# A minibinder at the strand edge of NhaX

The target, stress response protein NhaX from Paenibacillus: MFCRKALLAYDGTDGANLALDKTIELCKLNAGMQVVVLHVNQPEPVAGEAYLVPSVDLLAELDTLAKRTLEQAEIRVAPYAAFTGEIVTDGSPAGAIVSCAEHHECDLIIIGNRGLSGLQKLFLGSVSKQVVQDAPVPVLVVKQ

The starting minibinder, 79 residues long: MSVSVPIQFFLTDNGNSIGFYIRDDDDDGPLFMVFPLPRPLTDEEIEELERYFSDYDGDENEVILLILEFMFRFFRRLQ

A model of the two together, with the target as the first chain:
């Protein structure tokens, strides 16, 4: 199966923008490619109020930010590929990425990896590592 | 500036995945792609990959697409 639909995990960070850049370059070379852009709308897993006891106001603000983030990605992607935006608010970030790719029948996952020294070319953040381990499709890792 | 080099790959724990290095110089950081395998590869299959990817002289986006196209057909044979 040639890559026809890719899932991009995107949070608007510099690393995610590098992954978005790469996604667009692939779309330019592979006409008819579709892109699902997923924003996982979860508080950071931090002990304390933000994760364990989120306020209604915090949840609404996170939703607004997620929507703005996807709108920015759409502006960049839509000239080159069919765009679908998704926001997922439950489950782990890695689980959400894999489940969304399965739901949309994506045949490629594209993720950023946080800038890391560490072991050579394969050091992965915790979400990227879990996605690589669990995904039923190829995972392209774009490191900052 | 481009030099023909092998596309390097590695097998992960228990042979359940194969990874490809697309860019291993640190100018812009590493770029790699990992495929799940339905079973470990045989030595003959590994030799086939080594031959197919032994020599390539294209940009990294062309390498990504080459790997995807080849491995998708190759993957079907593993089933």
């Amino acid at each position: 199966m040639f890559c026809r639909k890719a899932l991009l995990a995107y949070d608007g960070t510099d690393g995610a923008n590098l992954a978005l850049d790469k996604t667009i370059e692939l779309c330019k070379l592979n006409a008819g490619m579709q892109v699902v852009v997923l924003h996982v709308n979860q508080p950071e897993p931090v002990a304390g109020e933000a994760y364990l006891v989120p306020s209604v106001d915090l949840l609404a603000e996170l939703d607004t930010l997620a929507k703005r983030t996807l709108e920015q990605a759409e502006i960049r992607v839509a000239p080159y590929a069919a765009f679908t935006g998704e926001i997922v608010t439950d489950g782990s970030p890695a689980g959400a990425i894999v489940s969304c790719a399965e739901h949309h029948e994506c045949d490629l996952i594209i993720i950023g990896n946080r800038g890391l020294s560490g072991l050579q070319k394969l050091f992965l953040g915790s979400v990227s590592k879990q996605v690589v381990q669990d995904a039923p499709v190829p995972v392209l890792v774009v490191k900052q | 500036m481009s030099v023909s080099v092998p596309i390097q790959f590695f097998l992960t724990d228990n042979g359940n995945s194969i990874g490809f290095y697309i860019r291993d110089d640190d100018d812009d950081g590493p770029l790699f792609m990992v495929f799940p395998l339905p079973r470990p590869l045989t030595d003959e299959e590994i030799e086939e990959l080594e031959r197919y990817f032994s020599d390539y002289d294209g940009d990294e986006n062309e390498v990504i697409l080459l790997i995807l196209e080849f491995m998708f057909r190759f993957f079907r044979r593993l089933q």

The site centred on the target strand running from Val139 to Lys143, which paired with the binder's third strand through backbone hydrogen bonds. The binder's second helix lay against target Lys22, Leu26 and Leu29 and reached toward Phe2, near the target's amino terminus.

All structures and outcomes here reflect how a prediction model saw the interface, and none was measured in a laboratory. Each round applied swaps to the best design so far, the incumbent.

## The second helix and the target's helical face

Round 1 put tyrosine in place of Phe35, which rested on target Pro138, and tryptophan in place of Asn61, which hydrogen-bonded to target Lys22 and touched Leu29. The variant came out far behind in the prediction. Tyr35 kept its contact, while Trp61 spread across target Lys22, Glu25, Leu26 and Leu29 without the hydrogen bond. Binder Ile64 and Leu68 each lost some packing, suggesting that the bulky indole displaced the helix.

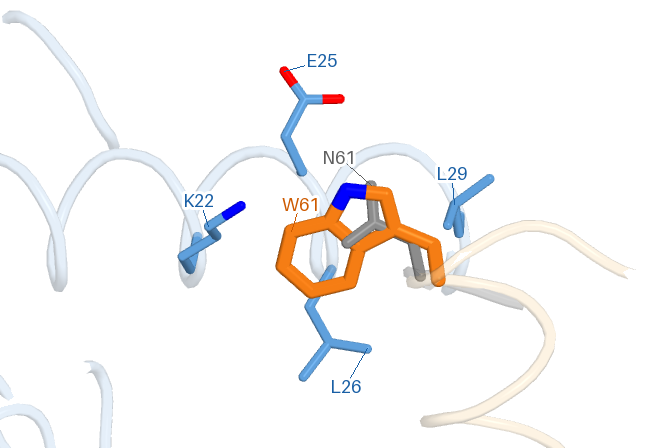
Tryptophan (new, orange) in place of Asn61 (old, gray), with target Lys22, Glu25, Leu26 and Leu29 in blue. Here and below, any dashes link polar atoms that lie close in one sampled model; some don't hold up in repeat predictions, and the text doesn't count them.

Round 2 tried glutamine in place of Met33, which lay on target Leu140, and tyrosine in place of Leu65, which met target Leu26 and Leu29. Predicted affinity was much lower. The binder could not be placed with confidence, leaving no reliable contacts to interpret.

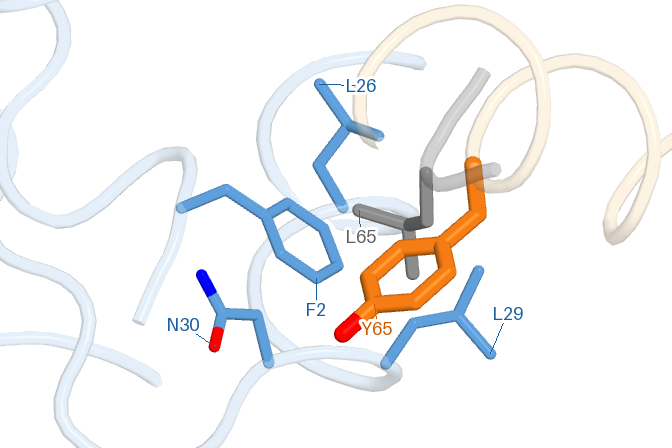
Tyrosine in place of Leu65, with target Phe2, Leu26, Leu29 and Asn30.

Round 3 repeated tyrosine in place of Leu65, now with tyrosine in place of Phe72, which grazed target Phe2. This was a poorer predicted binder than the incumbent. Tyr65 kept both leucine contacts, reached target Cys3 and Asn30, and hydrogen-bonded to the Leu26 backbone, while Tyr72 settled on target Phe2. These added contacts did not explain the decline.

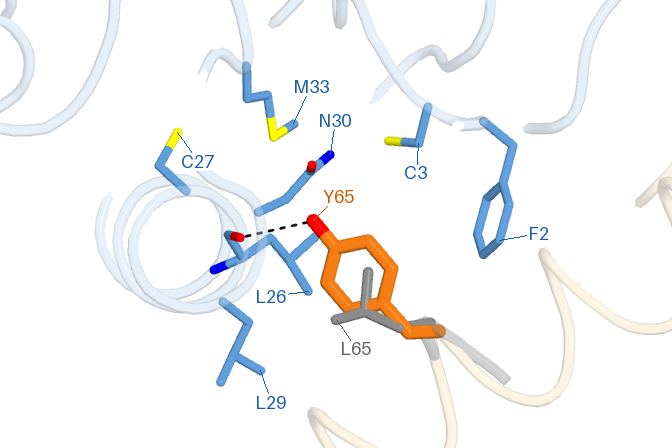
Tyrosine in place of Leu65, with target Cys3, Leu26, Leu29 and Asn30.

Round 4 combined glutamine in place of Met33 with tryptophan in place of Leu65, again changing the partners of target Leu140, Leu26 and Leu29. The pair was predicted to be severely damaging, and no dependable arrangement emerged. Both rounds with Gln33 ended this way, hinting that a polar amide suited the greasy surface of target Leu140 poorly, although that swap was never tested alone.

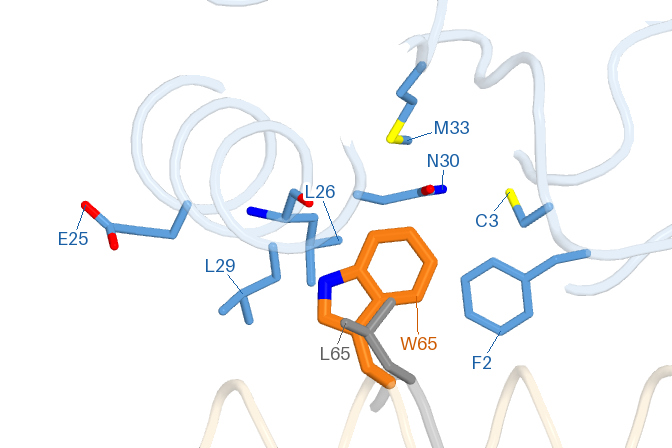
Tryptophan in place of Leu65, with target Glu25, Leu26, Leu29 and Asn30.

Round 5 placed glutamate in place of Phe10, a neighbour of target Leu122, and alanine in place of Asn61, the hydrogen-bond partner of target Lys22. Predicted affinity was about the same, and the incumbent stayed. Glu10 made no lasting contact, and Ala61 touched target Glu25. Neither original side chain appeared essential.

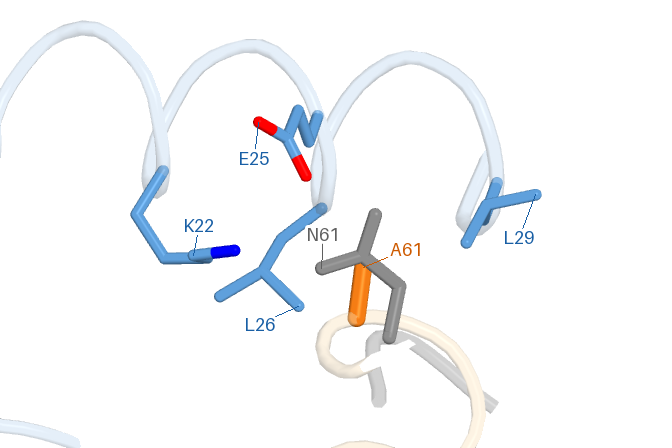
Alanine in place of Asn61, with target Lys22, Glu25, Leu26 and Leu29.

## The paired strands and their flanks

Round 6 introduced glutamine in place of Leu31, which touched target Leu140 and Val142, and asparagine in place of Pro36, which sat against target Pro136 and Val137. The swaps were predicted to be tolerated but were not kept. Gln31 retained only the Val142 contact, and Asn36 hydrogen-bonded to the target backbone at Val132 and Ala135. These bonds, with a new salt bridge from binder Asp28 to target Lys121, may have offset the lost packing.

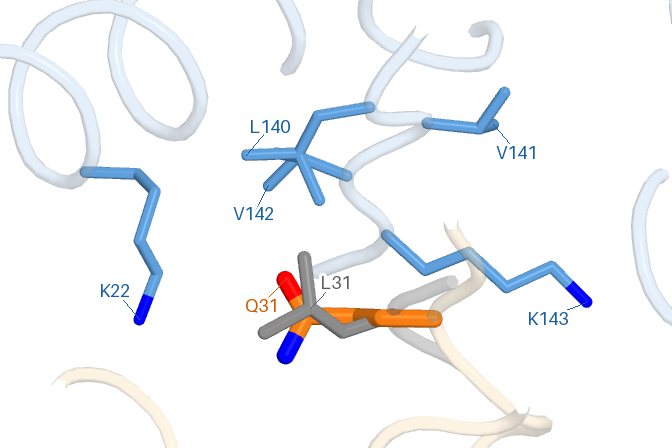
Glutamine in place of Leu31, with target Leu140 and Val142.

Round 7 put alanine in place of Val34, which touched target Val132 and paired with Val139, and histidine in place of Glu69, which leaned on target Phe2. Predicted affinity was lower. Ala34 preserved both interactions, but His69 found no stable partner, and binder Pro30 lost its backbone bond to target Lys143. Loosening along both strand and helix may have contributed.

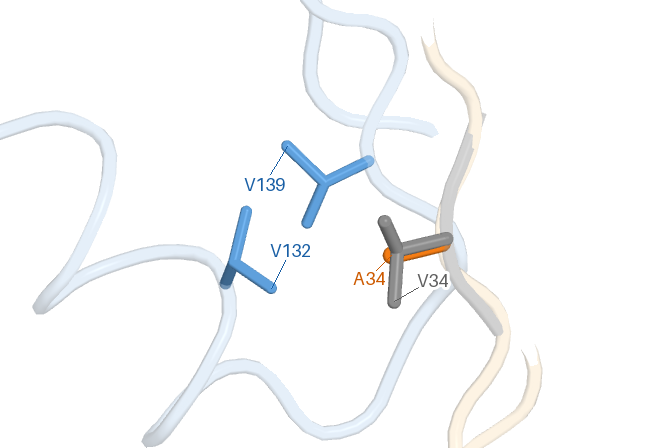
Alanine in place of Val34, with target Val132 and Val139.

Round 8 tested glutamate in place of Asp28, which skimmed target Lys143 and Gln144, and phenylalanine in place of Leu68, which lay among target Cys3, Leu108 and Pro138. The design came out behind in the prediction. Glu28 remained peripheral, while Phe68 kept the old contacts and added target Phe2, so the contacts offered no clear cause.

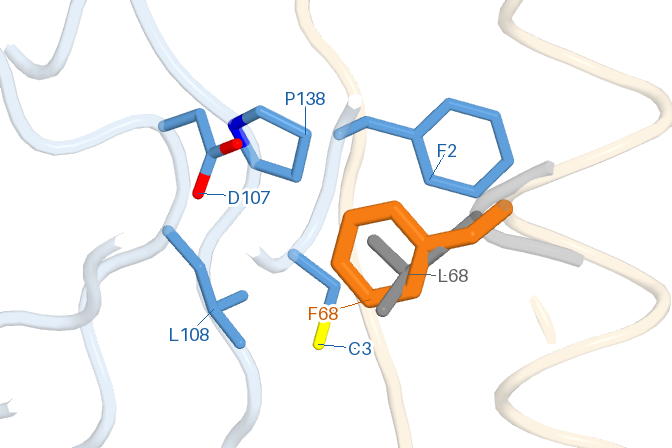
Phenylalanine in place of Leu68, with target Phe2, Cys3, Leu108 and Pro138.

Round 9 used threonine in place of Phe32, which covered target Leu122, Leu124 and Val141, and lysine in place of Leu65, beside target Leu26 and Leu29. The result was a poorer predicted binder. Thr32 held only the backbone bond to target Val141, and Lys65 left the leucines for target Phe2. Uncovering two hydrophobic patches was the likely cost.

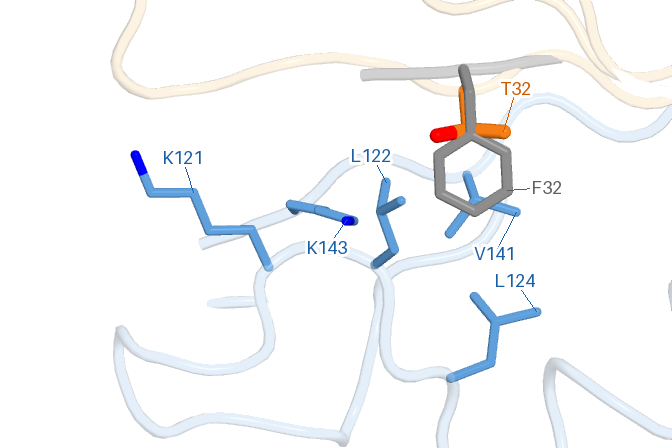
Threonine in place of Phe32, with target Leu122, Leu124 and Val141.

## The target's amino terminus and the neighbouring strand

Round 10 put arginine in place of Phe72, which only brushed target Phe2, and isoleucine in place of Phe75, which had no consistent target contact. This design came out ahead in the prediction and became the incumbent, carrying both swaps forward. Arg72 lay against target Phe2, while Ile75 stayed off the interface. A long, flexible side chain may have reached the ring more easily, though neither swap was isolated.

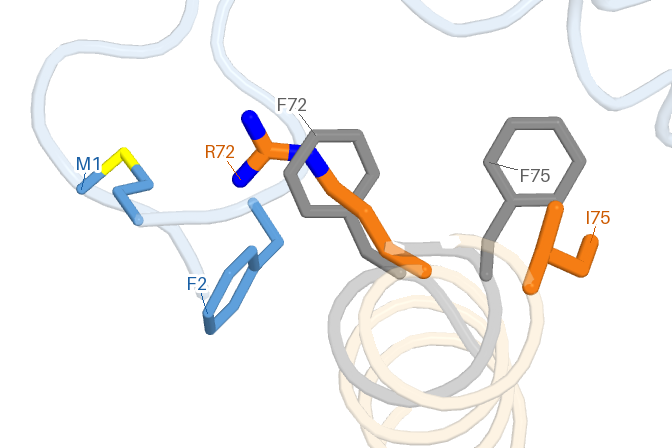
Arginine in place of Phe72 and isoleucine in place of Phe75, with target Met1 and Phe2.

Round 11 tried proline in place of Leu11, which lay outside the interface, and isoleucine in place of Leu68, then touching target Leu108 and Pro138. The pair was predicted to be damaging. Ile68 exchanged those contacts for target Phe2, and Pro11 made none. Branching near the backbone may have fitted position 68 poorly, and proline, lacking an amide hydrogen, could have disturbed the binder's first strand.

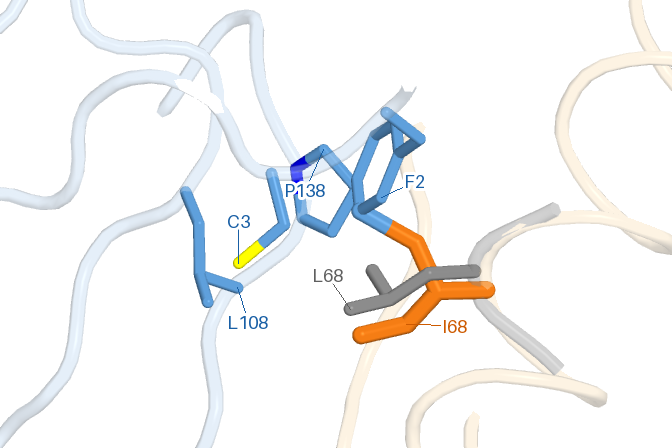
Isoleucine in place of Leu68, with target Phe2, Leu108 and Pro138.

Round 12 brought tyrosine in place of Val34, next to target Val132, and isoleucine in place of Glu69, next to target Phe2. The variant drew level in the prediction and was not adopted. Both positions kept their contacts, and Tyr34 also reached target Val141. Binder Phe32 lost its hold on target Leu124 and Val141, so packing seemed merely redistributed.

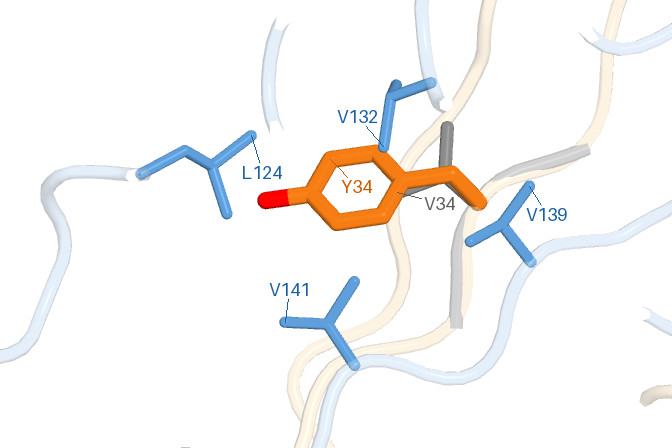
Tyrosine in place of Val34, with target Leu124, Val132, Val139 and Val141.

Round 13 set phenylalanine in place of Pro36, which nestled against target Pro136 and Val137, and glutamine in place of Glu69, on target Phe2. Predicted affinity was far lower. Phe36 scarcely reached target Ala135, and Gln69 had no persistent contact. Unlike asparagine earlier, phenylalanine supplied no hydrogen bonds to replace the proline's packing, which may explain part of the loss.

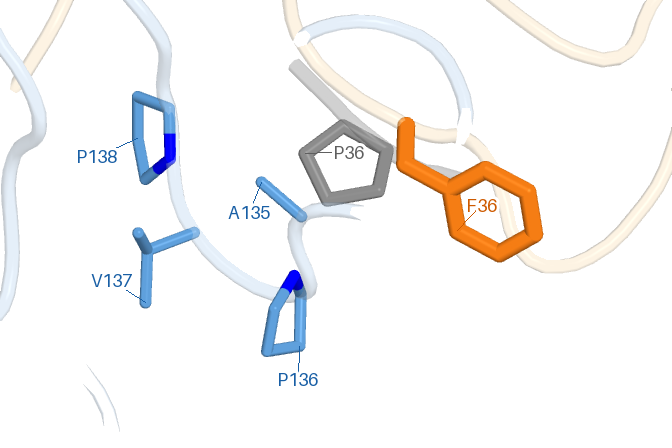
Phenylalanine in place of Pro36, with target Ala135, Pro136 and Val137.

Round 14 put isoleucine in place of Leu31, on target Leu140 and Val142, and glutamate in place of Arg72, on target Phe2. Predicted affinity hardly moved, and the incumbent remained. Ile31 made only glancing contacts, while Glu72 still lay against target Phe2. Tolerance of this charge reversal suggested that position 72 did not need a positive charge.

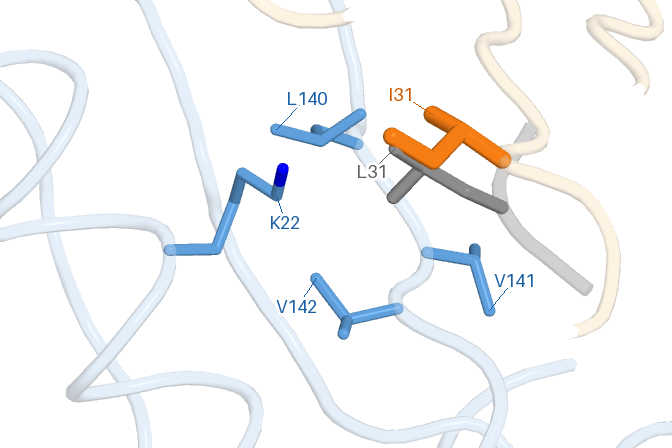
Isoleucine in place of Leu31, with target Lys22, Leu140, Val141 and Val142.

Round 15 tested glutamate in place of Pro30, which touched target Lys143 and bonded to its backbone, and tyrosine in place of Leu68, against target Leu108 and Pro138. This was a better predicted binder, and both swaps passed into the new incumbent. Glu30 added a salt bridge to target Lys143. Tyr68 contacted target Phe2, Cys3, Leu108 and Pro138 and hydrogen-bonded to the Asp107 backbone, which phenylalanine's side chain could not do. Binder Glu69 also bonded to the backbone of target Phe2, as Arg72 lost contact with it. The new polar interactions plausibly helped, but the credit could not be divided.

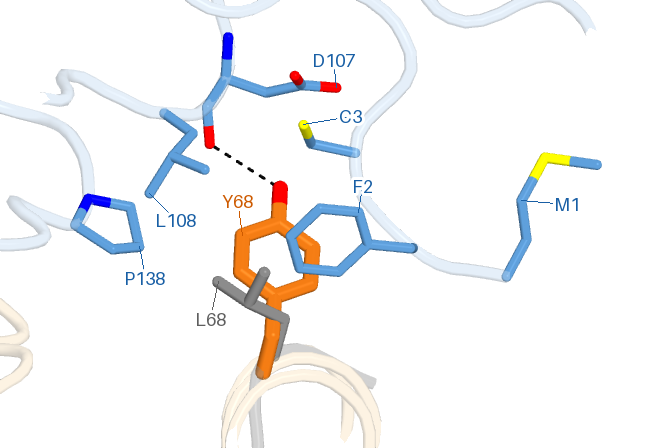
Tyrosine in place of Leu68, with target Phe2, Cys3, Asp107, Leu108 and Pro138.

Round 16 put leucine in place of Glu60, which formed a salt bridge with target Lys22 near Glu25, and isoleucine in place of Tyr68, the partner of the target's Asp107 backbone. The variant fell far behind in the prediction. Leu60 hardly met target Lys22, and Ile68 retained only target Phe2 and Leu108. Losing both polar anchors, along with some packing, was the probable cause.

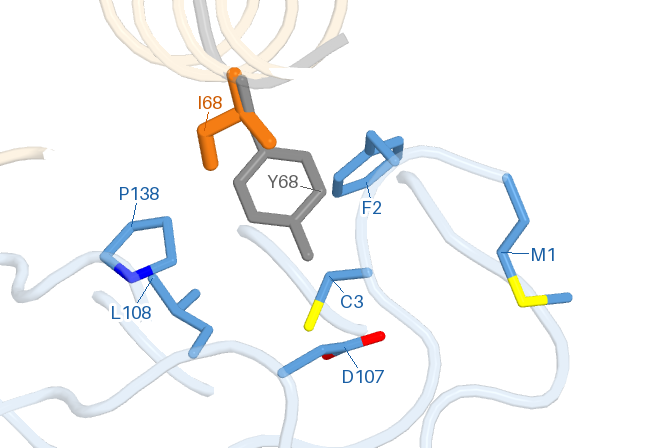
Isoleucine in place of Tyr68, with target Phe2, Cys3, Asp107, Leu108 and Pro138.

## The interface as a whole

The best design came from round 15. It carried Glu30, Tyr68, Arg72 and Ile75, had a confidently modelled interface, and was a far better predicted binder than the start.

Its sequence: MSVSVPIQFFLTDNGNSIGFYIRDDDDDGELFMVFPLPRPLTDEEIEELERYFSDYDGDENEVILLIYEFMRRFIRRLQ

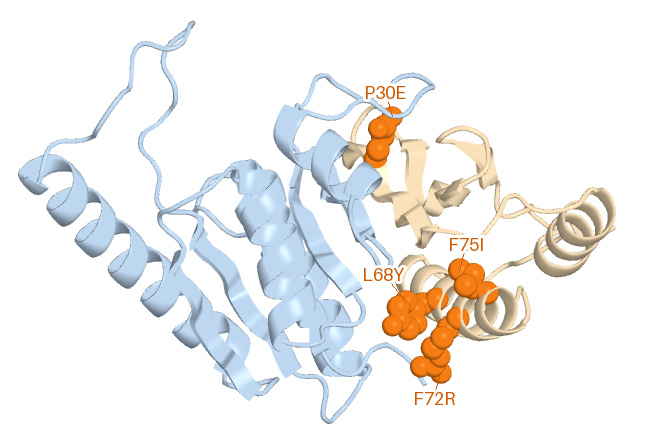
The final complex, with the target pale blue, the binder pale orange and side chains changed from the start as orange spheres.

The predictions favored a binder strand paired with the target through backbone bonds at positions 30, 32 and 34, with hydrophobic side chains at 32 and 33. Valine or tyrosine served at 34, and proline or a hydrogen-bonding asparagine at 36. On the helix they favored glutamate at 60 facing target Lys22, a compact residue at 61, leucine at 65, and a side chain at 69 that stayed in touch with the target's amino terminus. Tyrosine at 68, reaching the target's Asp107 backbone, did best in company with glutamate at 30, facing target Lys143.

Because every swap came with a partner, the warnings were tentative. The predictions disfavored designs with polar residues at 32 or 33, alanine at 34, phenylalanine at 36, leucine at 60, tryptophan at 61, aromatics or lysine at 65, isoleucine or phenylalanine at 68, or proline at 11 in the binder's first strand.